How can a small helical protein hold on to a surface that is part oily and part charged? The target, a DUF6673 domain-containing protein from Thomasclavelia ramosa, offers helices and a loop where aromatic and aliphatic side chains lie among lysines and acidic residues. A binder must cover nonpolar surface without stranding polar groups away from water.

Target sequence: MSLEELKKLYDIDFEDIDFLERYYNAYTKFNNRIKSIKKDGNVIEKLKKTCEYYRKFFDEIFGNGASNKLFGNKNNIRLLEETLMTLIQENERTNERMASRRMKVQPKNRAQRRNQK

Starting binder, 73 residues: MITEEEKAEVERLLAEAKRLAEASGSPTMKGLYMMLVMKFIIIRDDGTPEQLEALLRDIRAFFAEYERRRRAQ

This is the structural model for those sequences.
């Protein structure tokens, strides 16, 4: 699911502290749940667990019912992965924008490095 | 069936991928690493040789993307 499609349904703002807190808390829980999957067991059961944890992740960020609104009753692992990556990439783009603003505030350091041998 | 030797090799590759993801400082690279780990967890006990080969291709793609980003900086 694209960022544009997500934004038609939900507010996504990685500069909003409340949103950022929900995102990182959900991301941490997601990682812990994945790491806790028992190593023994068949592929299909592990895929079902993975889909369950993706759905919890989106519900924790966007509210109860969000995973149903986004994905319906279908567990398409590729769509779930794509949608997670969409959020991760938007977080990255936000970080890059903030870093770019800091470089514009400090042009003196760039000139000083060039003048030093 | 995936052999113990093959699992050990994947574990070595994932340890390197973890190090590179962390060194990159990139949420995208860290996310790609997490997806490699999830795929290994899913297939490690009951996966097929074809599923292992797909994971190895994804691991190689991870290293290629890391190098592409490093060169673009």
């Amino acid at each position: 699911m694209s960022l544009e499609e997500l934004k038609k349904l939900y507010d996504i703002d990685f500069e909003d502290i409340d949103f950022l807190e929900r995102y990182y808390n959900a991301y941490t829980k997601f990682n812990n749940r994945i790491k806790s999957i028992k190593k023994d067991g068949n592929v299909i059961e592990k895929l079902k667990k993975t889909c369950e944890y993706y759905r919890k992740f989106f519900d924790e960020i966007f509210g109860n019912g969000a995973s149903n609104k986004l994905f319906g009753n279908k567990n398409n692992i590729r769509l779930l992965e794509e949608t997670l990556m969409t959020l991760i990439q938007e977080n990255e783009r936000t970080n890059e924008r903030m870093a770019s603003r800091r470089m514009k505030v400090q042009p003196k350091n760039r000139a000083q490095r060039r003048n030093q041998k | 069936m995936i052999t113990e030797e093959e699992k050990a090799e994947v574990e070595r590759l994932l340890a390197e991928a973890k190090r590179l993801a962390e060194a990159s400082g990139s949420p995208t690279m860290k996310g790609l690493y997490m997806m490699l780990v999830m795929k290994f967890i899913i297939i490690r006990d009951d996966g097929t040789p074809e599923q292992l080969e797909a994971l190895l291709r994804d691991i190689r793609a991870f290293f290629a993307e890391y190098e592409r980003r490093r060169r673009a900086q």

All structures and binding outcomes here come from computer predictions, not measurements. Each candidate carries substitutions in the binder and is compared with the template, the best design so far.

## Candidate 1

Problem: What happens with M34->V and M35->Q, both in helix 2?

Solution: The candidate is predicted to bind far worse, with no reliable placement on the target. In the template, M34 lies against target Y27 and F30, and M35 against target E81, L84 and M85. Shortening one methionine and making the other polar probably weakens this largely nonpolar contact.

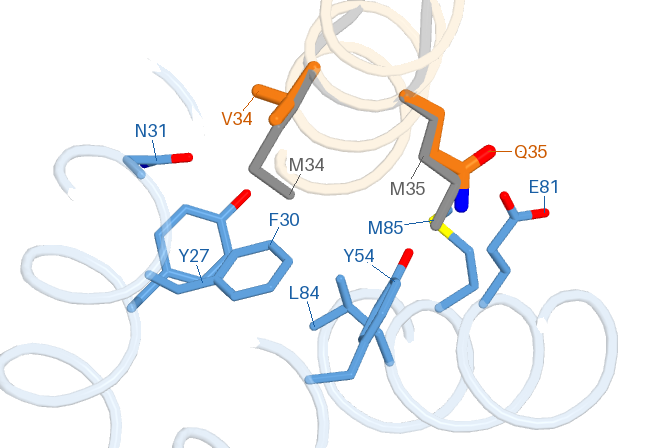
M34->V and M35->Q overlaid on the template's pose near target Y27, F30 and M85, with old side chains gray, new ones orange and target residues blue. The close-ups each come from a single predicted structure, whose polar contacts are dashed; the text follows the consensus of the predictions, so the two can differ.

## Candidate 2

Problem: How does helix 2 take M34->F with I41->V?

Solution: The pair underperforms in silico. F34 keeps target F30 but trades Y27 for N31 and I34. The shorter V41 loses target I34, retaining I37 and a backbone hydrogen bond to K46. Both positions stay nonpolar, so shape may be the issue at either.

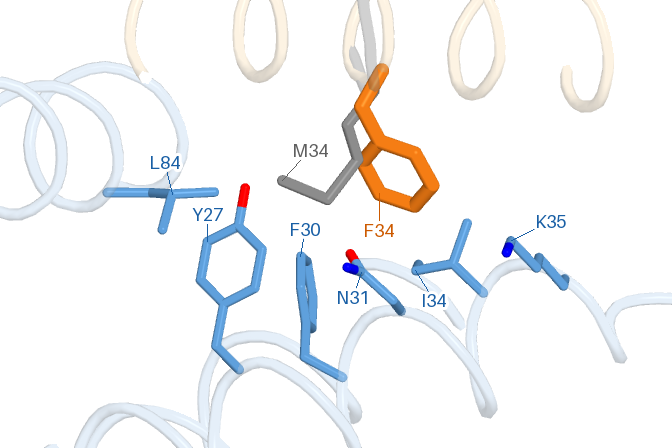
M34->F beside target Y27, F30, N31 and I34.

## Candidate 3

Problem: What follows from M38->L and I42->D in helix 2?

Solution: The combination is computed to be highly unfavorable, and its binding geometry is uncertain. M38 had touched target F30 and I34, while I42 rested on target V43, K46 and L47. Burying a carboxylate there is plausibly costly despite the lysine, though L38 may also contribute.

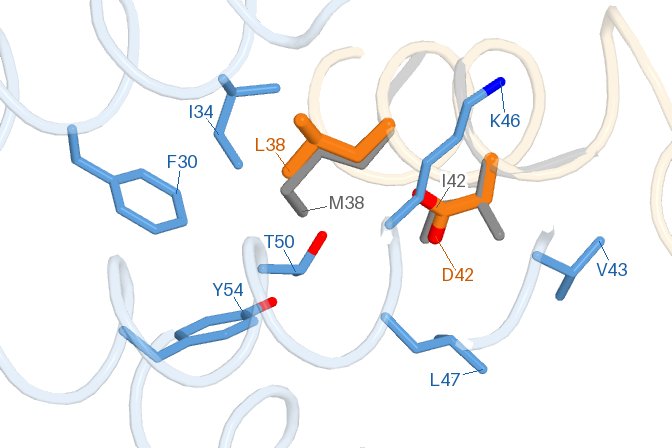
M38->L and I42->D superimposed on the template's pose near target F30, I34, V43 and L47.

## Candidate 4

Problem: What does R69->P do in helix 3?

Solution: It is predicted to bind worse. R69's salt bridge to target E92 disappears, and proline makes no lasting contact. Binder T28 also loses its backbone hydrogen bond to E92. The missing charge and proline's tendency to disrupt helices are both possible causes.

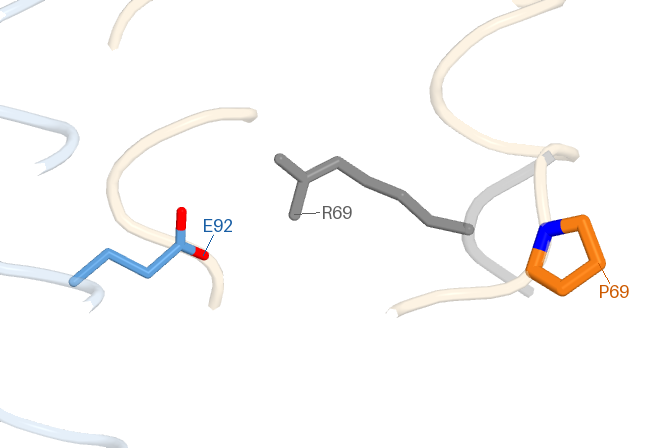
R69->P with target E92.

## Candidate 5

Problem: How do G31->F and M35->F fare in helix 2?

Solution: They underperform in silico by a wide margin. Where glycine only grazed the target, F31 contacts Y27, L84 and I88, and F35 keeps methionine's partners. However, binder M34 loses target Y27, M38 loses target F30, and T28 loses its backbone bond to target E92. The rings may wedge the helix out of position.

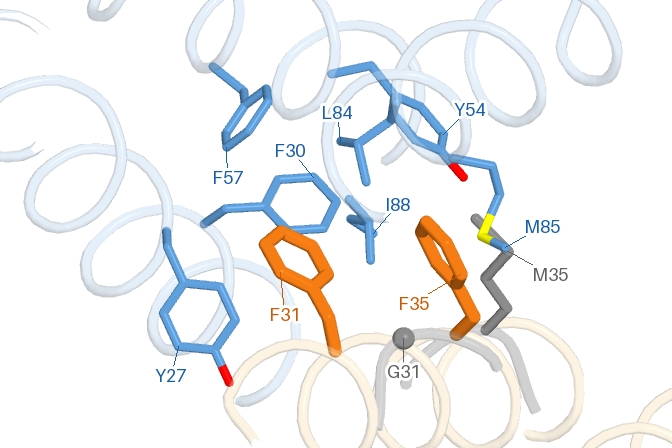
G31->F and M35->F among target Y27, L84, M85 and I88.

## Candidate 6

Problem: What is the effect of L32->E in helix 2?

Solution: It is computed to be strongly unfavorable. Glutamate still touches target M85, as leucine did, but T28's backbone bond to target E92 is lost. A charge is probably a poor neighbor for that nonpolar methionine.

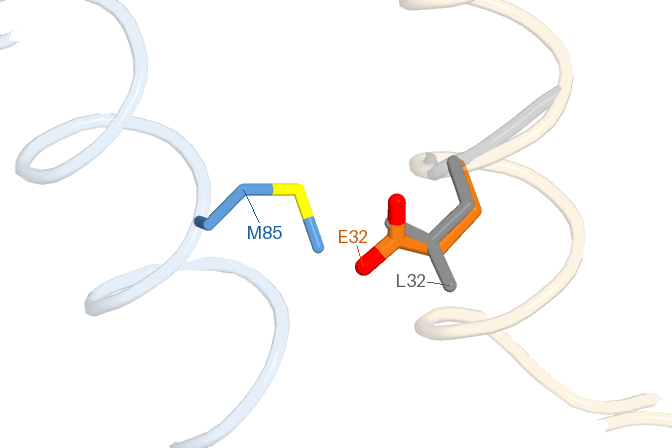
L32->E next to target M85.

## Candidate 7

Problem: Where does I42->M leave the design?

Solution: It is predicted to bind much worse, and the model cannot settle on a complex. Methionine is also hydrophobic, which suggests that target V43, K46 and L47 suit isoleucine's compact, branched shape.

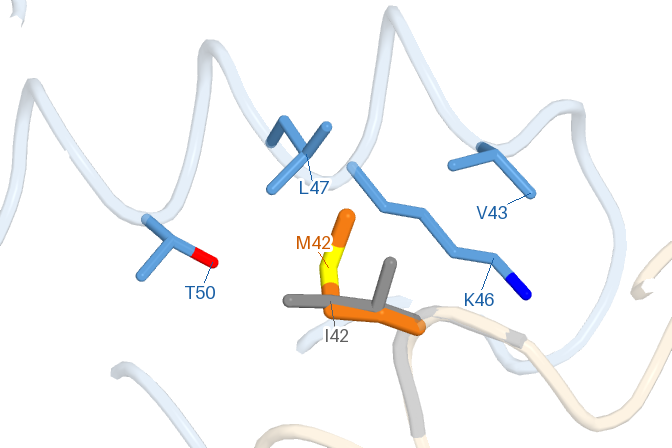
I42->M laid over the template's pose, with target V43, K46, L47 and T50.

## Candidate 8

Problem: What comes of T28->H and I41->Y, toward opposite ends of helix 2?

Solution: The candidate greatly underperforms in silico and has no dependable docking arrangement. T28 had hydrogen-bonded to target E92, and I41 had fitted against target I34 and I37. Either ring might crowd its site.

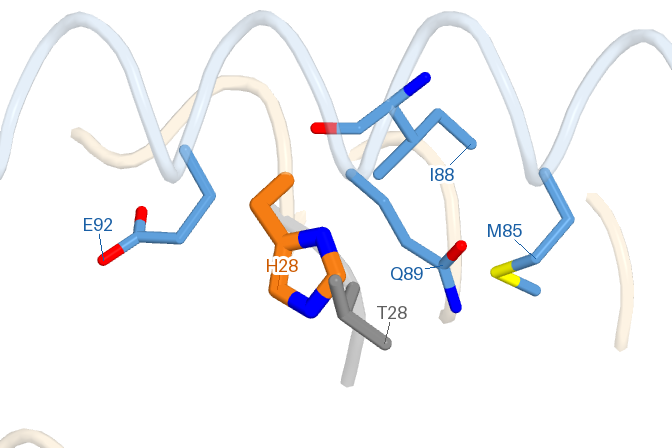
T28->H near target M85, I88, Q89 and E92.

## Candidate 9

Problem: How does the loop after helix 2 respond to D46->S?

Solution: The change is computed to be very unfavorable. Aspartate's contact with target N42 gives way to a serine hydrogen bond with the target V43 backbone, while distant T28 loses its backbone bond to target E92. These contacts do not clearly explain so large an effect.

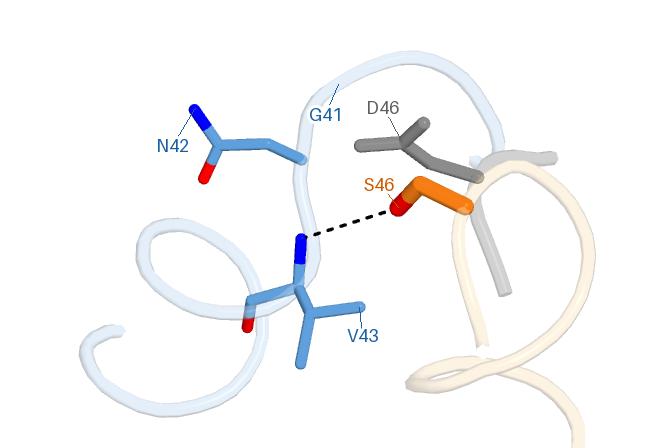
D46->S beside target G41, N42 and V43.

## Candidate 10

Problem: What does T28->V do near the start of helix 2?

Solution: It outperforms the template in silico. Valine gives up threonine's side-chain hydrogen bond to target E92, keeps the backbone one, and nestles against target I88, Q89 and E92. A methyl seems to suit this partly nonpolar spot better than a hydroxyl. The template now carries V28.

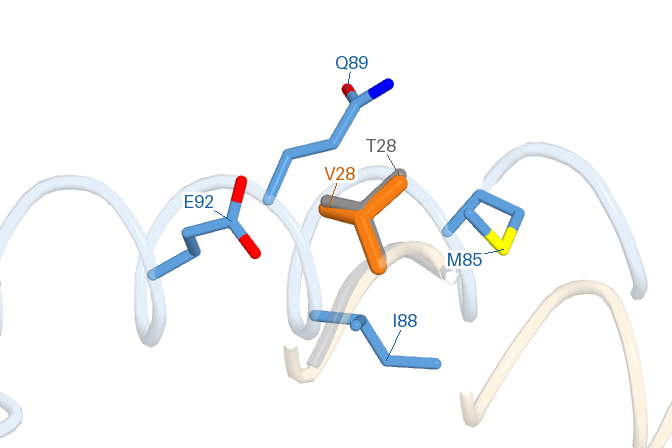
T28->V with target M85, I88, Q89 and E92.

## Candidate 11

Problem: What results from M34->N with M38->T?

Solution: The pair is predicted to bind far worse, with no trustworthy pose. In the template, M34 covers target Y27, F30 and N31, and M38 covers target F30 and I34. Shorter, polar replacements may leave this patch poorly covered, but their effects cannot be separated here.

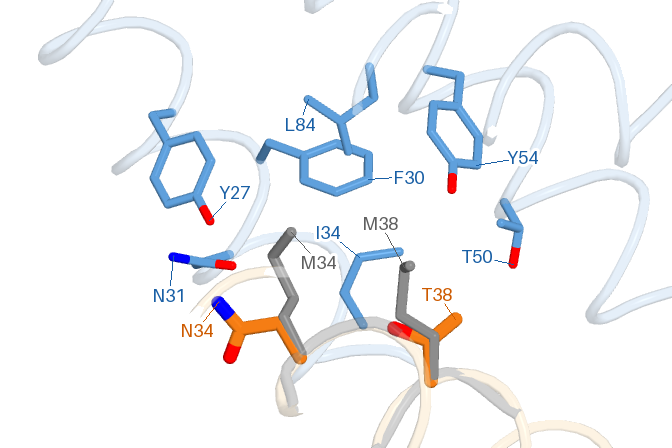
M34->N and M38->T mapped onto the template's pose near target Y27, F30 and I34.

## Candidate 12

Problem: How does I41->F compare?

Solution: It underperforms heavily in silico. The ring loses target I34, keeps I37 and reaches target K38, K39 and K46. Meanwhile binder P27 and V28 lose contacts with target E92, and R44 leaves target K39. The added bulk appears to shift the helix.

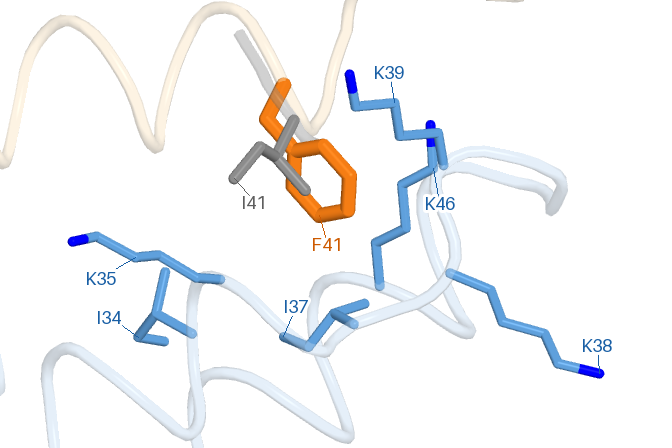
I41->F among target I34, I37, K38, K39 and K46.

## Candidate 13

Problem: What if M34->N accompanies the loop substitution D45->G?

Solution: This is computed to be markedly unfavorable, leaving the binder's position unresolved. Besides replacing the methionine beside the target's aromatic rings, it removes an aspartate that touched target D40 and hydrogen-bonded to its backbone. Either loss could matter.

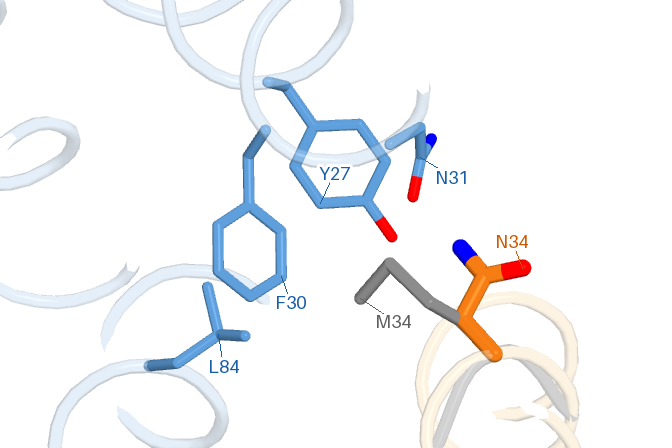
M34->N set on the template's pose, with target Y27, F30, N31 and L84.

## Candidate 14

Problem: How does M34->N fare with R44->Y, at the end of helix 2?

Solution: The candidate is predicted to bind much worse, and no convincing complex emerges. R44 had leaned on target K39. Every pairing with N34 has ended this way, casting suspicion on the short, polar asparagine, although it has not been tested alone.

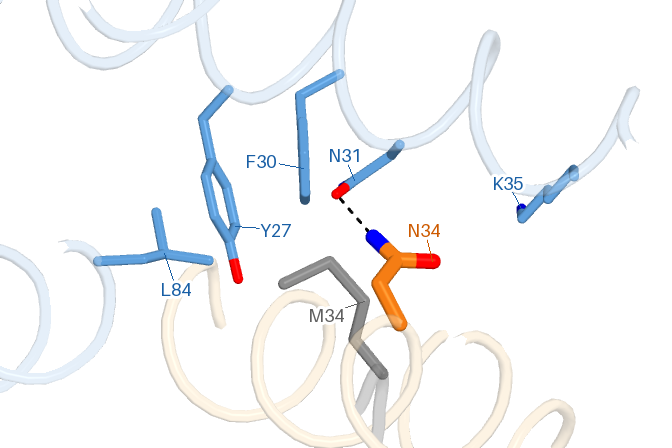
M34->N near target Y27, F30, N31 and K35.

## Candidate 15

Problem: What happens when M38->T joins R44->Y?

Solution: Together they are predicted to bind better, and both enter the template. T38 keeps target I34 but lets go of F30. Y44 contacts target K39 without arginine's positive charge, possibly easing repulsion. Binder M34 moves from target Y27 and F30 toward K35, while I42 and D45 gain hydrogen bonds to target K46 and G41, respectively. Neither substitution earns separate credit, but the result further implicates N34 in their earlier pairings.

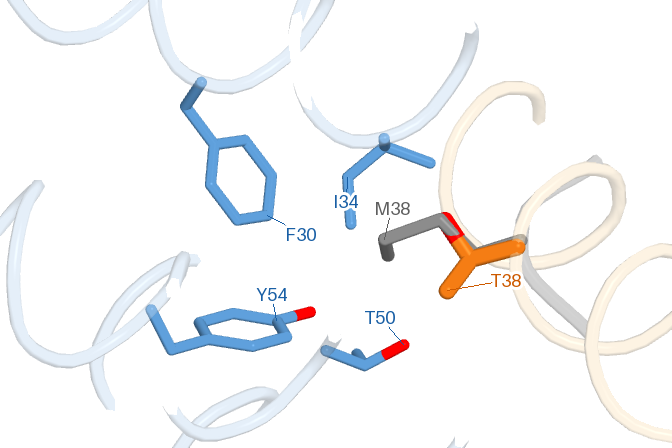
M38->T with target F30, I34, T50 and Y54.

## Candidate 16

Problem: What does Q51->E do in helix 3?

Solution: It is computed to be strongly unfavorable. Glutamine only brushed target V43, and glutamate has no persistent partner. Yet binder I42 loses target V43 and K46, and V28 loses its backbone bond to target E92. The charge may act indirectly, but the cause is unclear.

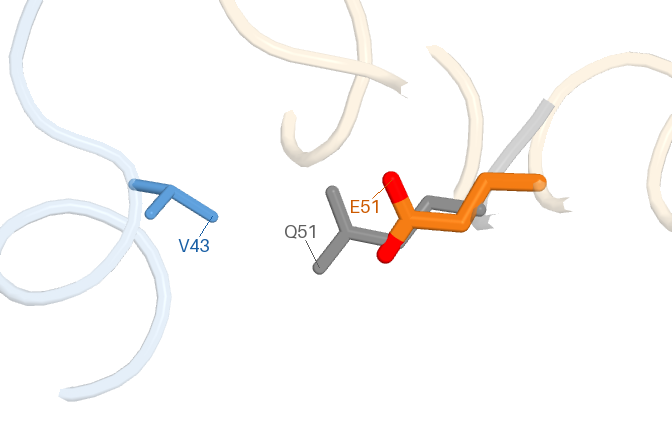
Q51->E near target V43.

## Candidate 17

Problem: What is the effect of V28->I?

Solution: The two perform about equally in silico, so V28 stays. Isoleucine keeps target Q89 and E92, including the backbone bond, but loses valine's contacts with target M85 and I88. Either branched, nonpolar residue appears acceptable.

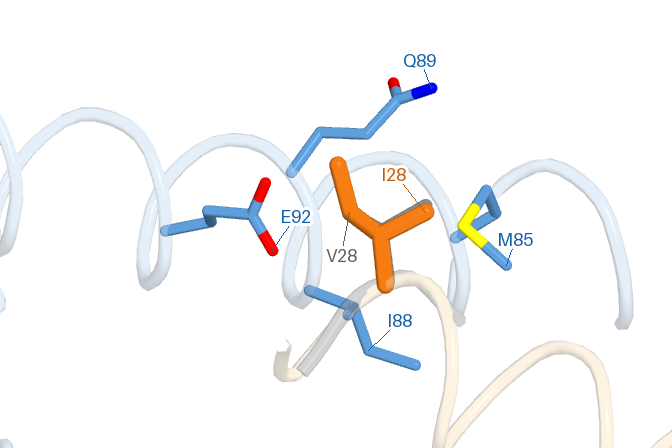
V28->I beside target M85, I88, Q89 and E92.

## What the target wants

The best design is candidate 15, carrying T28->V, M38->T and R44->Y. It is predicted to bind far better than the start, with a confidently modelled interface.

Final sequence: MITEEEKAEVERLLAEAKRLAEASGSPVMKGLYMMLVTKFIIIYDDGTPEQLEALLRDIRAFFAEYERRRRAQ

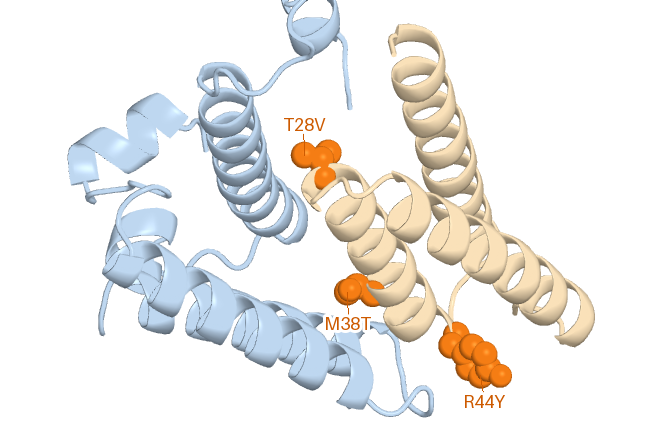
The final complex, with the target pale blue, the binder pale orange and side chains that differ from the start as orange spheres.

The predictions favor a closely fitted, mostly nonpolar face on binder helix 2. That means valine or isoleucine at 28, leucine at 32 against target M85, isoleucine at 41 against target I34 and I37, and isoleucine at 42 against target V43, K46 and L47. G31, M34 and M35 are best retained, though they were changed only in pairs. T38 and Y44 are favored together.

Polar contacts secure the edges. Binder S26, the backbone at 28 and R69 engage target E92, while binder D45 and D46 meet the target loop from D40 to N42.

The predictions argue against glutamate at 32 or 51, phenylalanine at 41, methionine at 42, serine at 46 and proline at 69. Paired substitutions also warn against asparagine at 34, aspartate at 42, and phenylalanines at 31 and 35 together.